# Fitting a nanobody to a Hyphomicrobiales regulatory protein

A surface that mixes oily side chains with charged ones poses a chemical problem: a binder must cover the first kind without stripping the second of water and leaving them unpaired. Here that surface belongs to a transcriptional regulatory protein from Hyphomicrobiales, and the binder is a nanobody. All structures and binding outcomes below are computed predictions, not laboratory measurements.

Target sequence: MKRLEENGAIEKYVAVLNHANLGYNNIAFVEITLDKHDDKVLDRFGTALSRIPEVMEAYLVTGDYDYLIKVVVRDTDHYERFLRQSLYRIPGIRQSRTTFGLRTLKRQISIDPSKAGPP

Starting nanobody: QVKLQQSGGGLVQPGGSLRLSCAASESDIEHSLVGWYRQAPGNQRELVATILSESLKKYADSVKGRFTISRDNAKNTVYLQMNNLEPGDTAVYYCNLKRFTLYDFGEPYWGQGTQVTVSS

Predicted starting complex, target first:
Amino acid sequence: MKRLEENGAIEKYVAVLNHANLGYNNIAFVEITLDKHDDKVLDRFGTALSRIPEVMEAYLVTGDYDYLIKVVVRDTDHYERFLRQSLYRIPGIRQSRTTFGLRTLKRQISIDPSKAGPP
Amino acid sequence: QVKLQQSGGGLVQPGGSLRLSCAASESDIEHSLVGWYRQAPGNQRELVATILSESLKKYADSVKGRFTISRDNAKNTVYLQMNNLEPGDTAVYYCNLKRFTLYDFGEPYWGQGTQVTVSS
């Protein structure tokens, strides 16, 4: 562990929380399409997403929509508040579509360093 | 427009069971908040159960443990399984659908209603 830190292979230490024990049992994936796609709009929108506590991951993506975000919520009322009070308050959204996760089949935070090839 | 077609219901003895169905057209239940409300004569319509996902279900306290909401996305249909029915469950049951899009945020769409009567 100490040698990986000294070489910069370890970026940081984080606790991996059991979200279900904290009442956050619900994962949603939200596809977001913006009205405009110039660099300033994309940067401002990305910054706004990063400030939303419910958003666990956010990606600018290729394809039919612009952003894919992973959101965790406690219940239906929380999901509605997230949309009304956080996501839909950001200007520039043309549409969004949500798909809910049913079961987590695999969640891996870091790649296995033992499977990286020799230097 | 969204259309909701209900089926099921009827007369049942206390302790019995019924299953209500609600099939949606022109809107996808998978991405909507769907559920059941009920209204007894002289009362306001009250929430019974809603489902947004299999892990996002809500029940009225009076039906917890006895009623189960579920959905079949392939059939675009939501179900209410009602077990251990009591006379107090007698009401007209309404299917409800809400979408949370930018342009249609929380607009309720209602089914035609289905009578459930619990009596000995």

Residues are numbered sequentially along each chain, not by an antibody scheme, and belong to the nanobody unless marked as the target's. Each mutant is made from, and compared with, the best design so far, called the working design.

## 1. Position 56

The starting nanobody has no reliably modelled position on the target. What does methionine in place of Leu56, in CDR2, do?

Result: Computed binding goes up, and this becomes the working design. Met56 rests against target Asn26, Asp75 and Phe100. Its flexible, unbranched chain may fit this patch better than leucine does.

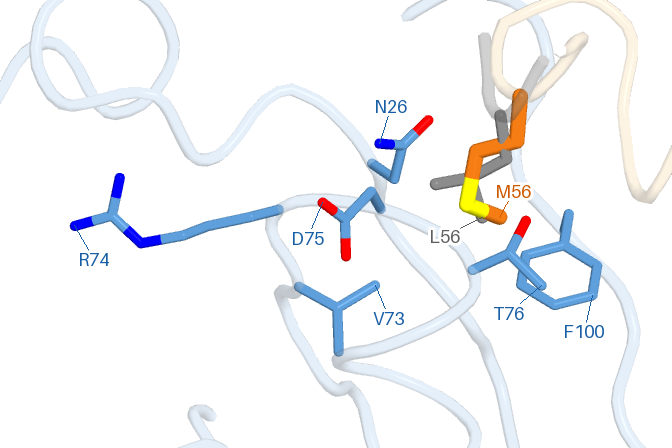
Methionine in place of Leu56 near target Asn26, Asp75 and Phe100, with the old side chain gray, the new one orange and target residues blue. Only one of the repeated predictions is pictured each time, with dashes for its possible hydrogen bonds; the text follows the consensus of the predictions, so the two can differ.

## 2. Position 105

In CDR3, Phe105 lies against target Glu80, Leu83, Arg84 and Tyr88, a helical patch. How does tyrosine in place of Phe105 fare?

Result: It ranks far lower, with no dependable binding geometry. The added hydroxyl seems poorly accommodated in this version of the loop, though the contacts do not show why.

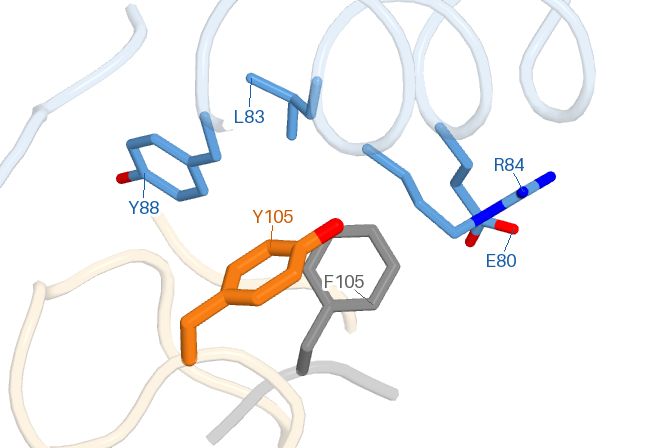
Tyrosine in place of Phe105, with target Glu80, Leu83, Arg84 and Tyr88.

## 3. Position 103

Tyr103, in CDR3, only grazes target Arg94. What follows from glutamine in place of Tyr103?

Result: Computed binding is about level, and the swap is not kept. Glutamine grazes the same arginine, while Leu102 loses its packing there. The ring apparently contributes little.

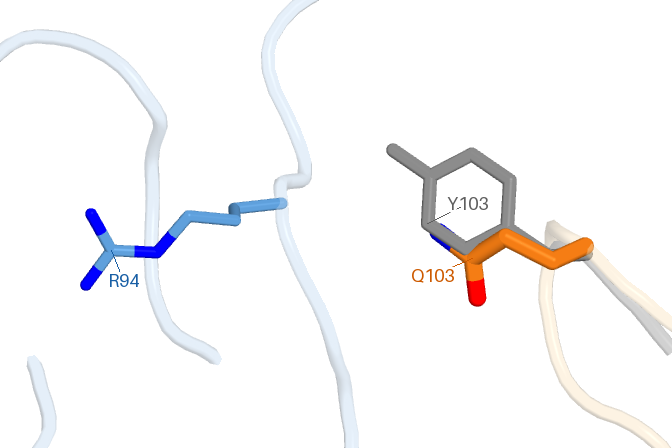
Glutamine in place of Tyr103, beside target Arg94.

## 4. Position 102

Leu102, in CDR3, nestles against target Tyr88, Ile93 and Arg94. What happens with threonine in place of Leu102?

Result: Computed binding goes down sharply, and no convincing complex emerges. Shorter and more polar, threonine probably cannot cover the same surface.

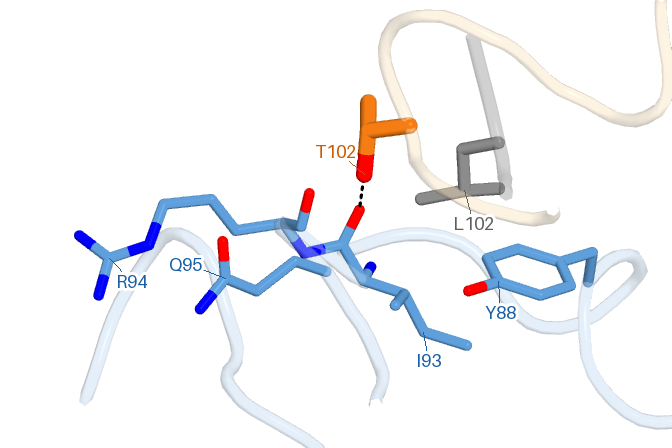
Threonine in place of Leu102, with target Tyr88, Ile93 and Arg94.

## 5. Position 102

Against those same three target residues, how does tryptophan in place of Leu102 do?

Result: It underperforms badly in silico and cannot be placed reliably. More nonpolar surface is evidently not enough, and the fused rings may be an awkward shape here.

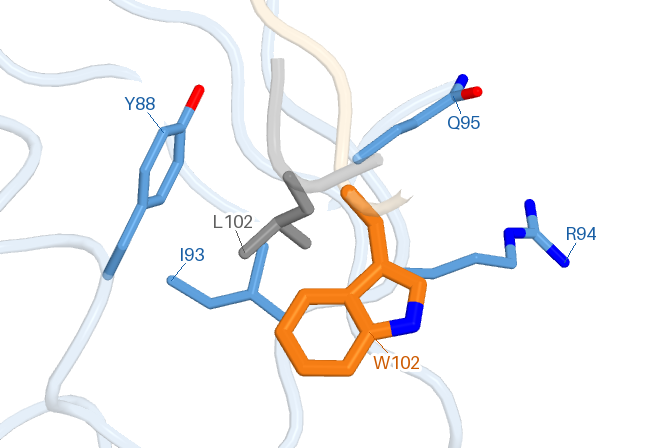
Tryptophan in place of Leu102, overlaid on the earlier pose near target Tyr88, Ile93 and Arg94.

## 6. Positions 55, 101 and 102

Ser55 in CDR2 hydrogen-bonds to target Asn26, Thr101 brushes target Tyr88, and Leu102 covers the patch just described. What about arginine in place of Ser55, leucine in place of Thr101 and glycine in place of Leu102?

Result: The mutant ranks far lower, and its placement is uncertain. Removing the side chain at 102 is a plausible cause, but the three swaps cannot be separated.

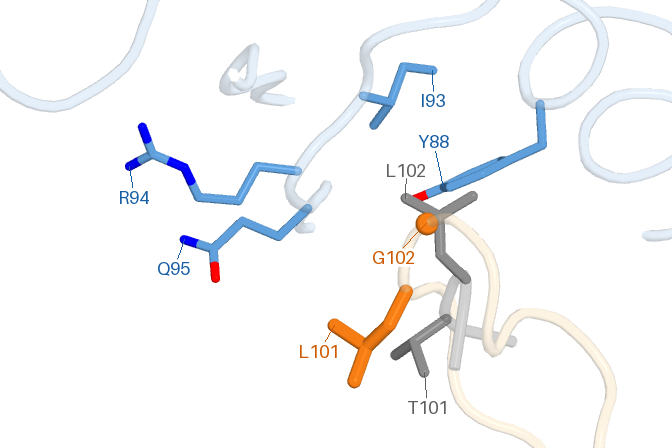
Glycine in place of Leu102 and leucine in place of Thr101, near target Tyr88, Ile93 and Arg94.

## 7. Positions 100, 102 and 103

The nanobody's Phe100 contacts target Glu80 and Leu83 and makes a backbone hydrogen bond to target Tyr88. Leu102 and, faintly, Tyr103 meet target Arg94. What comes of leucine in place of Phe100, tyrosine in place of Leu102 and glutamine in place of Tyr103?

Result: Computed binding goes up greatly, and all three swaps enter the working design. Leu100 keeps the backbone bond and meets target Tyr79 and Leu83. Tyr102 spans target Tyr88, Ile93, Arg94 and Gln95, with backbone hydrogen bonds to target Tyr88 and Ser96. Gln103 touches target Gln95 and bonds to the backbone of target Ser96.

Elsewhere, Leu33 gains target Glu80, Thr50 bonds to target Thr76, and Ser55 switches to the backbone of target Gly101, while His31 releases target Arg97 and Thr98. CDR3 appears to settle along the target strand, though no single swap can claim the gain.

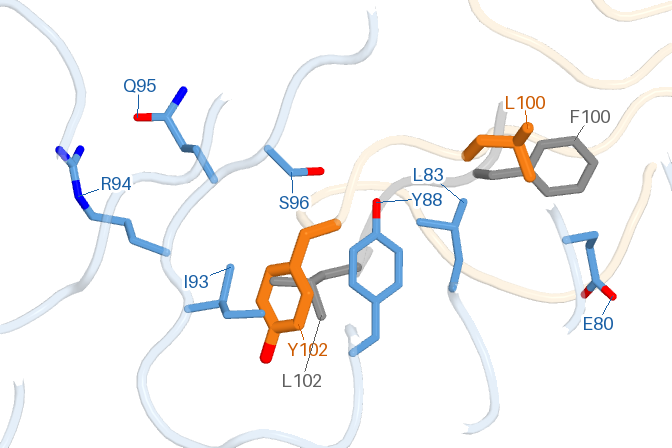
Tyrosine in place of Leu102 and leucine in place of Phe100, with target Leu83, Tyr88 and Ile93 through Ser96.

## 8. Positions 53, 100 and 105

Ser53 in CDR2 touches target Phe100, Leu100 meets target Tyr79 and Leu83, and Phe105 covers target Leu83, Arg84 and Tyr88. How do glycine in place of Ser53, methionine in place of Leu100 and isoleucine in place of Phe105 fare?

Result: Together they are expected to hurt. Gly53 scarcely reaches its partner, Met100 trades target Tyr79 for target Glu80, and Ile105 loses target Leu83. Looser packing at several points may add up.

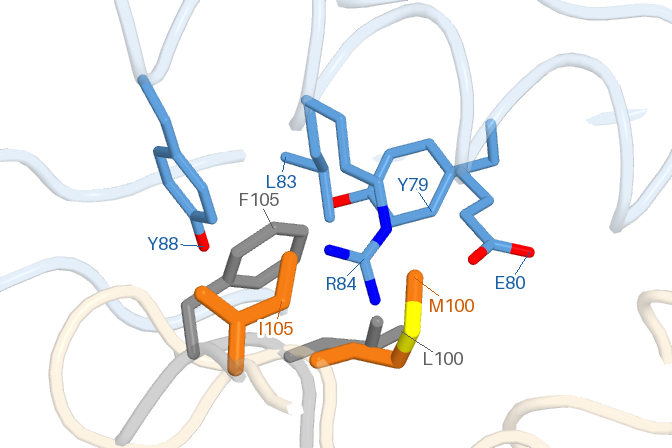
Methionine in place of Leu100 and isoleucine in place of Phe105, with target Tyr79, Glu80, Leu83 and Tyr88.

## 9. Position 102

Tyr102 bridges target Tyr88 and the target stretch from Ile93 to Ser96. What does isoleucine in place of Tyr102 do?

Result: It ranks lower. Isoleucine touches only target Tyr88 and Ile93, and both backbone hydrogen bonds disappear. Tyrosine's long, flat side chain probably adds packing while holding the backbone where it can bond.

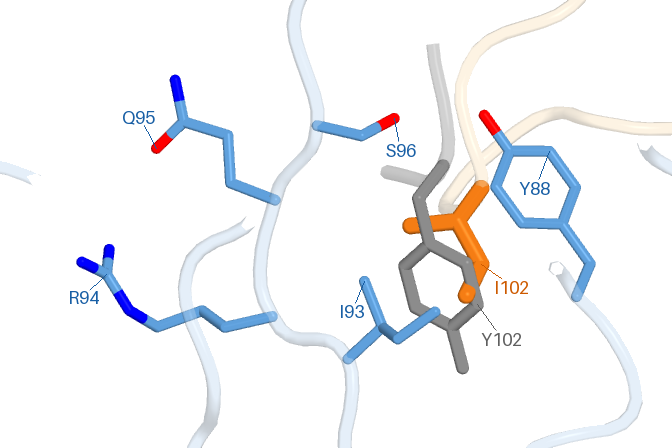
Isoleucine in place of Tyr102, with target Tyr88 and Ile93 through Ser96.

## 10. Positions 53, 58 and 103

Ser53 touches target Phe100, Lys58 in CDR2 forms salt bridges with target Asp75 and Asp77, and Gln103 engages target Gln95 and Ser96. What about isoleucine in place of Ser53, serine in place of Lys58 and tyrosine in place of Gln103?

Result: The set is expected to reduce affinity greatly. Ile53 retains its partner, but neither Ser58 nor Tyr103 holds a lasting contact. Losing the positive charge beside two aspartates is a likely cost, although it is not tested alone.

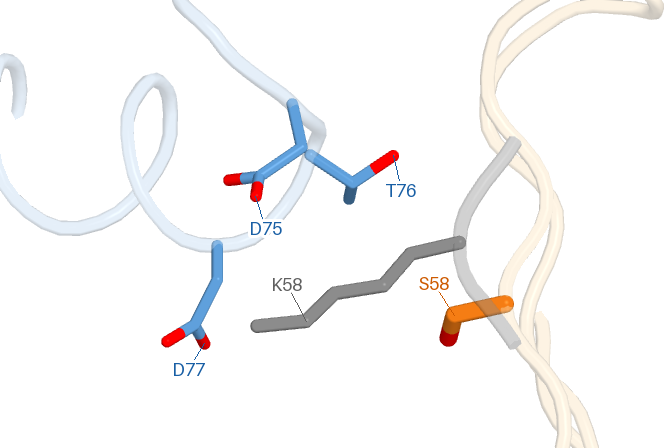
Serine in place of Lys58, with target Asp75, Thr76 and Asp77.

## 11. Positions 55 and 105

Ser55 bonds to the backbone of target Gly101 and touches target Leu102, while Phe105 covers target Leu83, Arg84 and Tyr88. What follows from methionine in place of Ser55 and isoleucine in place of Phe105?

Result: Computed binding goes down. Both keep their packing partners, but Met55, lacking a hydroxyl, loses the hydrogen bond. The salt bridge from Lys98 to target Glu80 also goes, as does Tyr102's bond to target Tyr88. These polar losses may explain the drop.

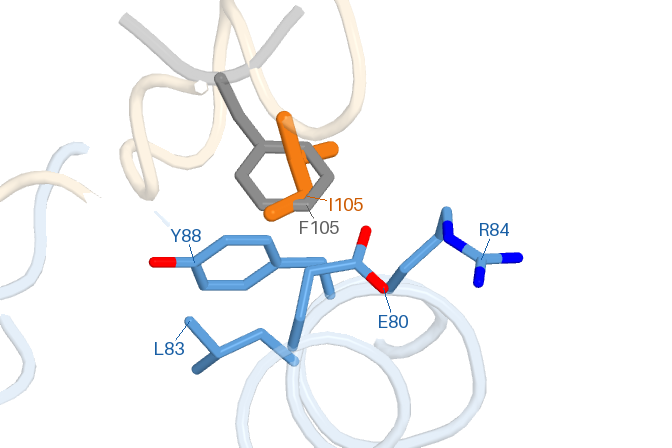
Isoleucine in place of Phe105, with target Glu80, Leu83, Arg84 and Tyr88.

## 12. Positions 55 and 56

Ser55 holds the target loop at Gly101, and Met56 now lies among target Asn26, Val73, Asp75, Thr76 and Phe100. How do asparagine in place of Ser55 and glutamine in place of Met56 perform?

Result: The pair underperforms by a wide margin in silico. Asn55 bonds to the backbone of target Leu102 and Gln56 to target Asn26, but Gln56 no longer covers target Val73, Asp75 or Thr76. The new hydrogen bonds apparently fail to repay the lost packing.

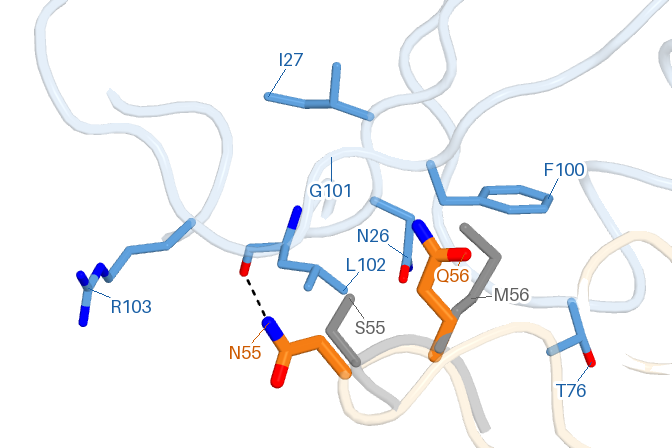
Glutamine in place of Met56 and asparagine in place of Ser55, with target Asn26, Phe100 and Leu102.

## 13. Positions 33, 52 and 102

Leu33 in CDR1 contacts target Thr76 and Glu80, Leu52 in CDR2 contacts target Thr76, Tyr79 and Phe100, and Tyr102 lines the target strand. What happens with proline in place of Leu33, glutamate in place of Leu52 and isoleucine in place of Tyr102?

Result: The mutant ranks far lower, with no trustworthy pose. Ile102 already ranks lower alone. Burying a charge at 52 or constraining the backbone with proline could add to that penalty.

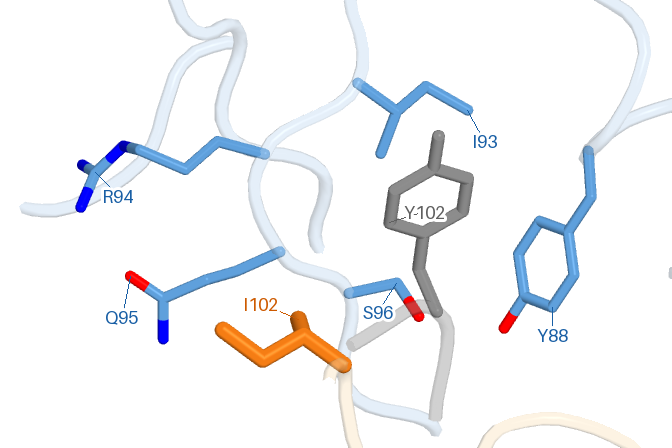
Isoleucine in place of Tyr102, overlaid on the earlier pose near target Tyr88 and Ile93 through Ser96.

## 14. Position 105

The Phe105 ring lies across target Leu83, Arg84 and Tyr88. What does glycine in place of Phe105 do?

Result: Computed binding goes down steeply. Glycine merely skims target Arg84, although Arg99 and Asp104 gain backbone hydrogen bonds to it. Lys98 loses packing against target Glu80, and Tyr102 releases target Gln95 and Ser96, suggesting that the ring braces the wider loop.

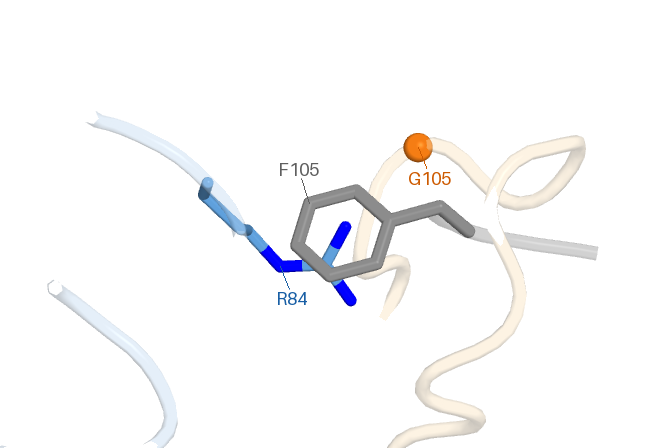
Glycine in place of Phe105 near target Arg84, with the old binder overlaid on the new pose.

## 15. Position 105

On that same helical patch, how does leucine in place of Phe105 fare?

Result: It is expected to hurt greatly. Leucine reaches the same three target residues, yet Lys98 and Tyr102 suffer the same losses as with glycine. The ring's shape seems to matter beyond its oiliness.

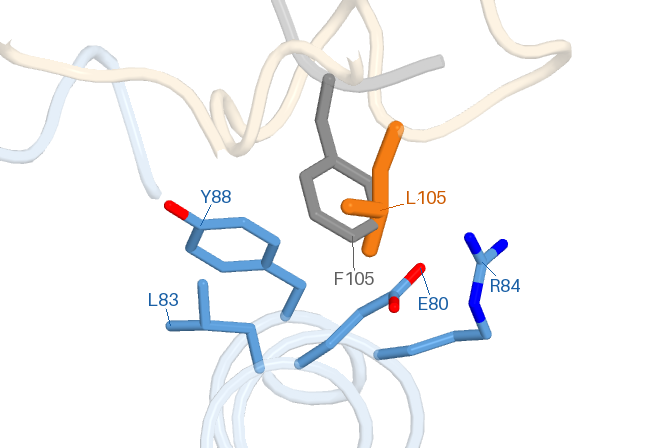
Leucine in place of Phe105, with target Glu80, Leu83, Arg84 and Tyr88.

## 16. Positions 50, 52 and 54

In CDR2, Thr50 bonds to target Thr76, Leu52 sits against target Thr76, Tyr79 and Phe100, and Glu54 brushes target Leu102. What about tryptophan in place of Thr50, histidine in place of Leu52 and aspartate in place of Glu54?

Result: The mutant ranks far lower and finds no reliable placement. Tryptophan may crowd the site of a hydrogen bond, and histidine may be too polar for leucine's niche, but neither effect is isolated.

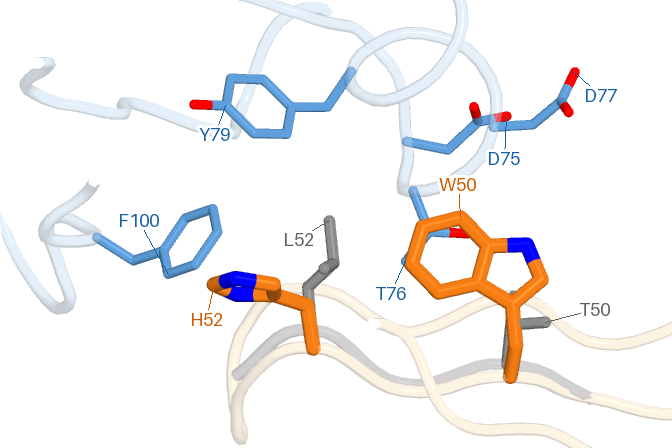
Histidine in place of Leu52 and tryptophan in place of Thr50, overlaid on the earlier pose near target Thr76, Tyr79 and Phe100.

## 17. Positions 101 and 105

Thr101 lightly touches target Tyr88 and Ser96, and Phe105 covers target Leu83, Arg84 and Tyr88. What comes of glutamate in place of Thr101 and tyrosine in place of Phe105?

Result: The pair is expected to enhance affinity and is kept. Glu101 lies against target Ser96 and Arg97, forming a salt bridge with the arginine. Tyr105 hydrogen-bonds to target Glu80 and retains packing only against target Tyr88. Because the same tyrosine ranks far lower in mutant 2, its effect probably depends on Glu101, the remodelled CDR3, or both.

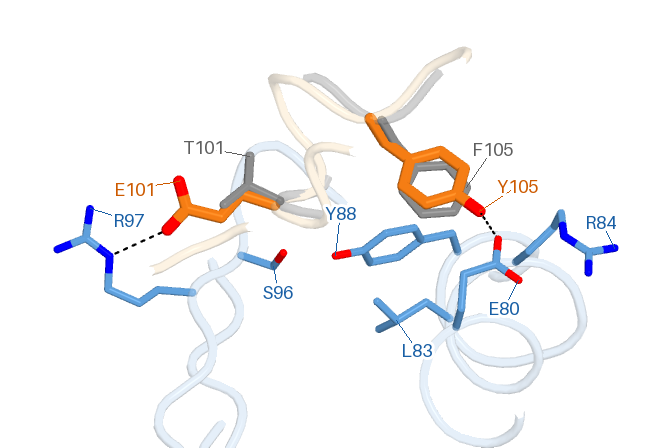
Tyrosine in place of Phe105 and glutamate in place of Thr101, with target Glu80, Tyr88, Ser96 and Arg97.

## What this target wants

Mutant 17 is the best design overall and ranks far higher than the start, with a confidently predicted interface. It carries Met56, Leu100, Glu101, Tyr102, Gln103 and Tyr105.

Final nanobody: QVKLQQSGGGLVQPGGSLRLSCAASESDIEHSLVGWYRQAPGNQRELVATILSESMKKYADSVKGRFTISRDNAKNTVYLQMNNLEPGDTAVYYCNLKRLEYQDYGEPYWGQGTQVTVSS

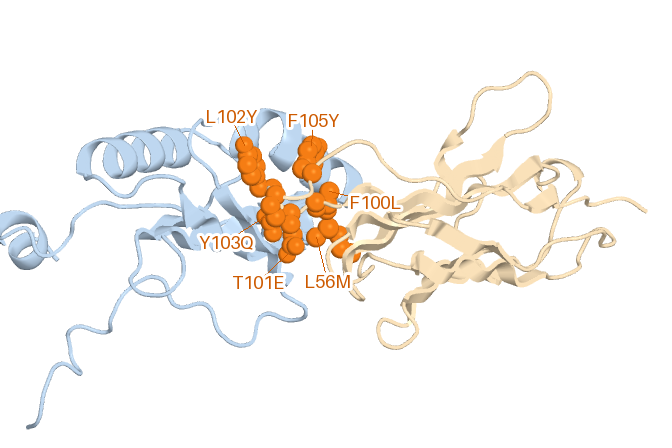
The final complex, with the target pale blue, the nanobody pale orange and side chains that differ from the start as orange spheres.

In CDR1 and CDR2, the predictions favor nonpolar packing by Leu33, Leu52 and Met56 around target Thr76 and the nearby aromatic rings. Beside these belong small hydrogen-bonding side chains at 50 and 55, and a positive Lys58 facing target Asp75 and Asp77.

In CDR3, they favor leucine at 100 against the target helix, with tyrosine at 102 and glutamine at 103 along the target strand. Position 105 prefers an aromatic ring on target Tyr88, and the best combination pairs tyrosine there with glutamate at 101, facing target Arg97.

The predictions argue against threonine, isoleucine or tryptophan at 102, and against losing the ring at 105. Less certainly, since these swaps come in groups, they also disfavor polar residues at 52 and 56 and removal of the charge at 58.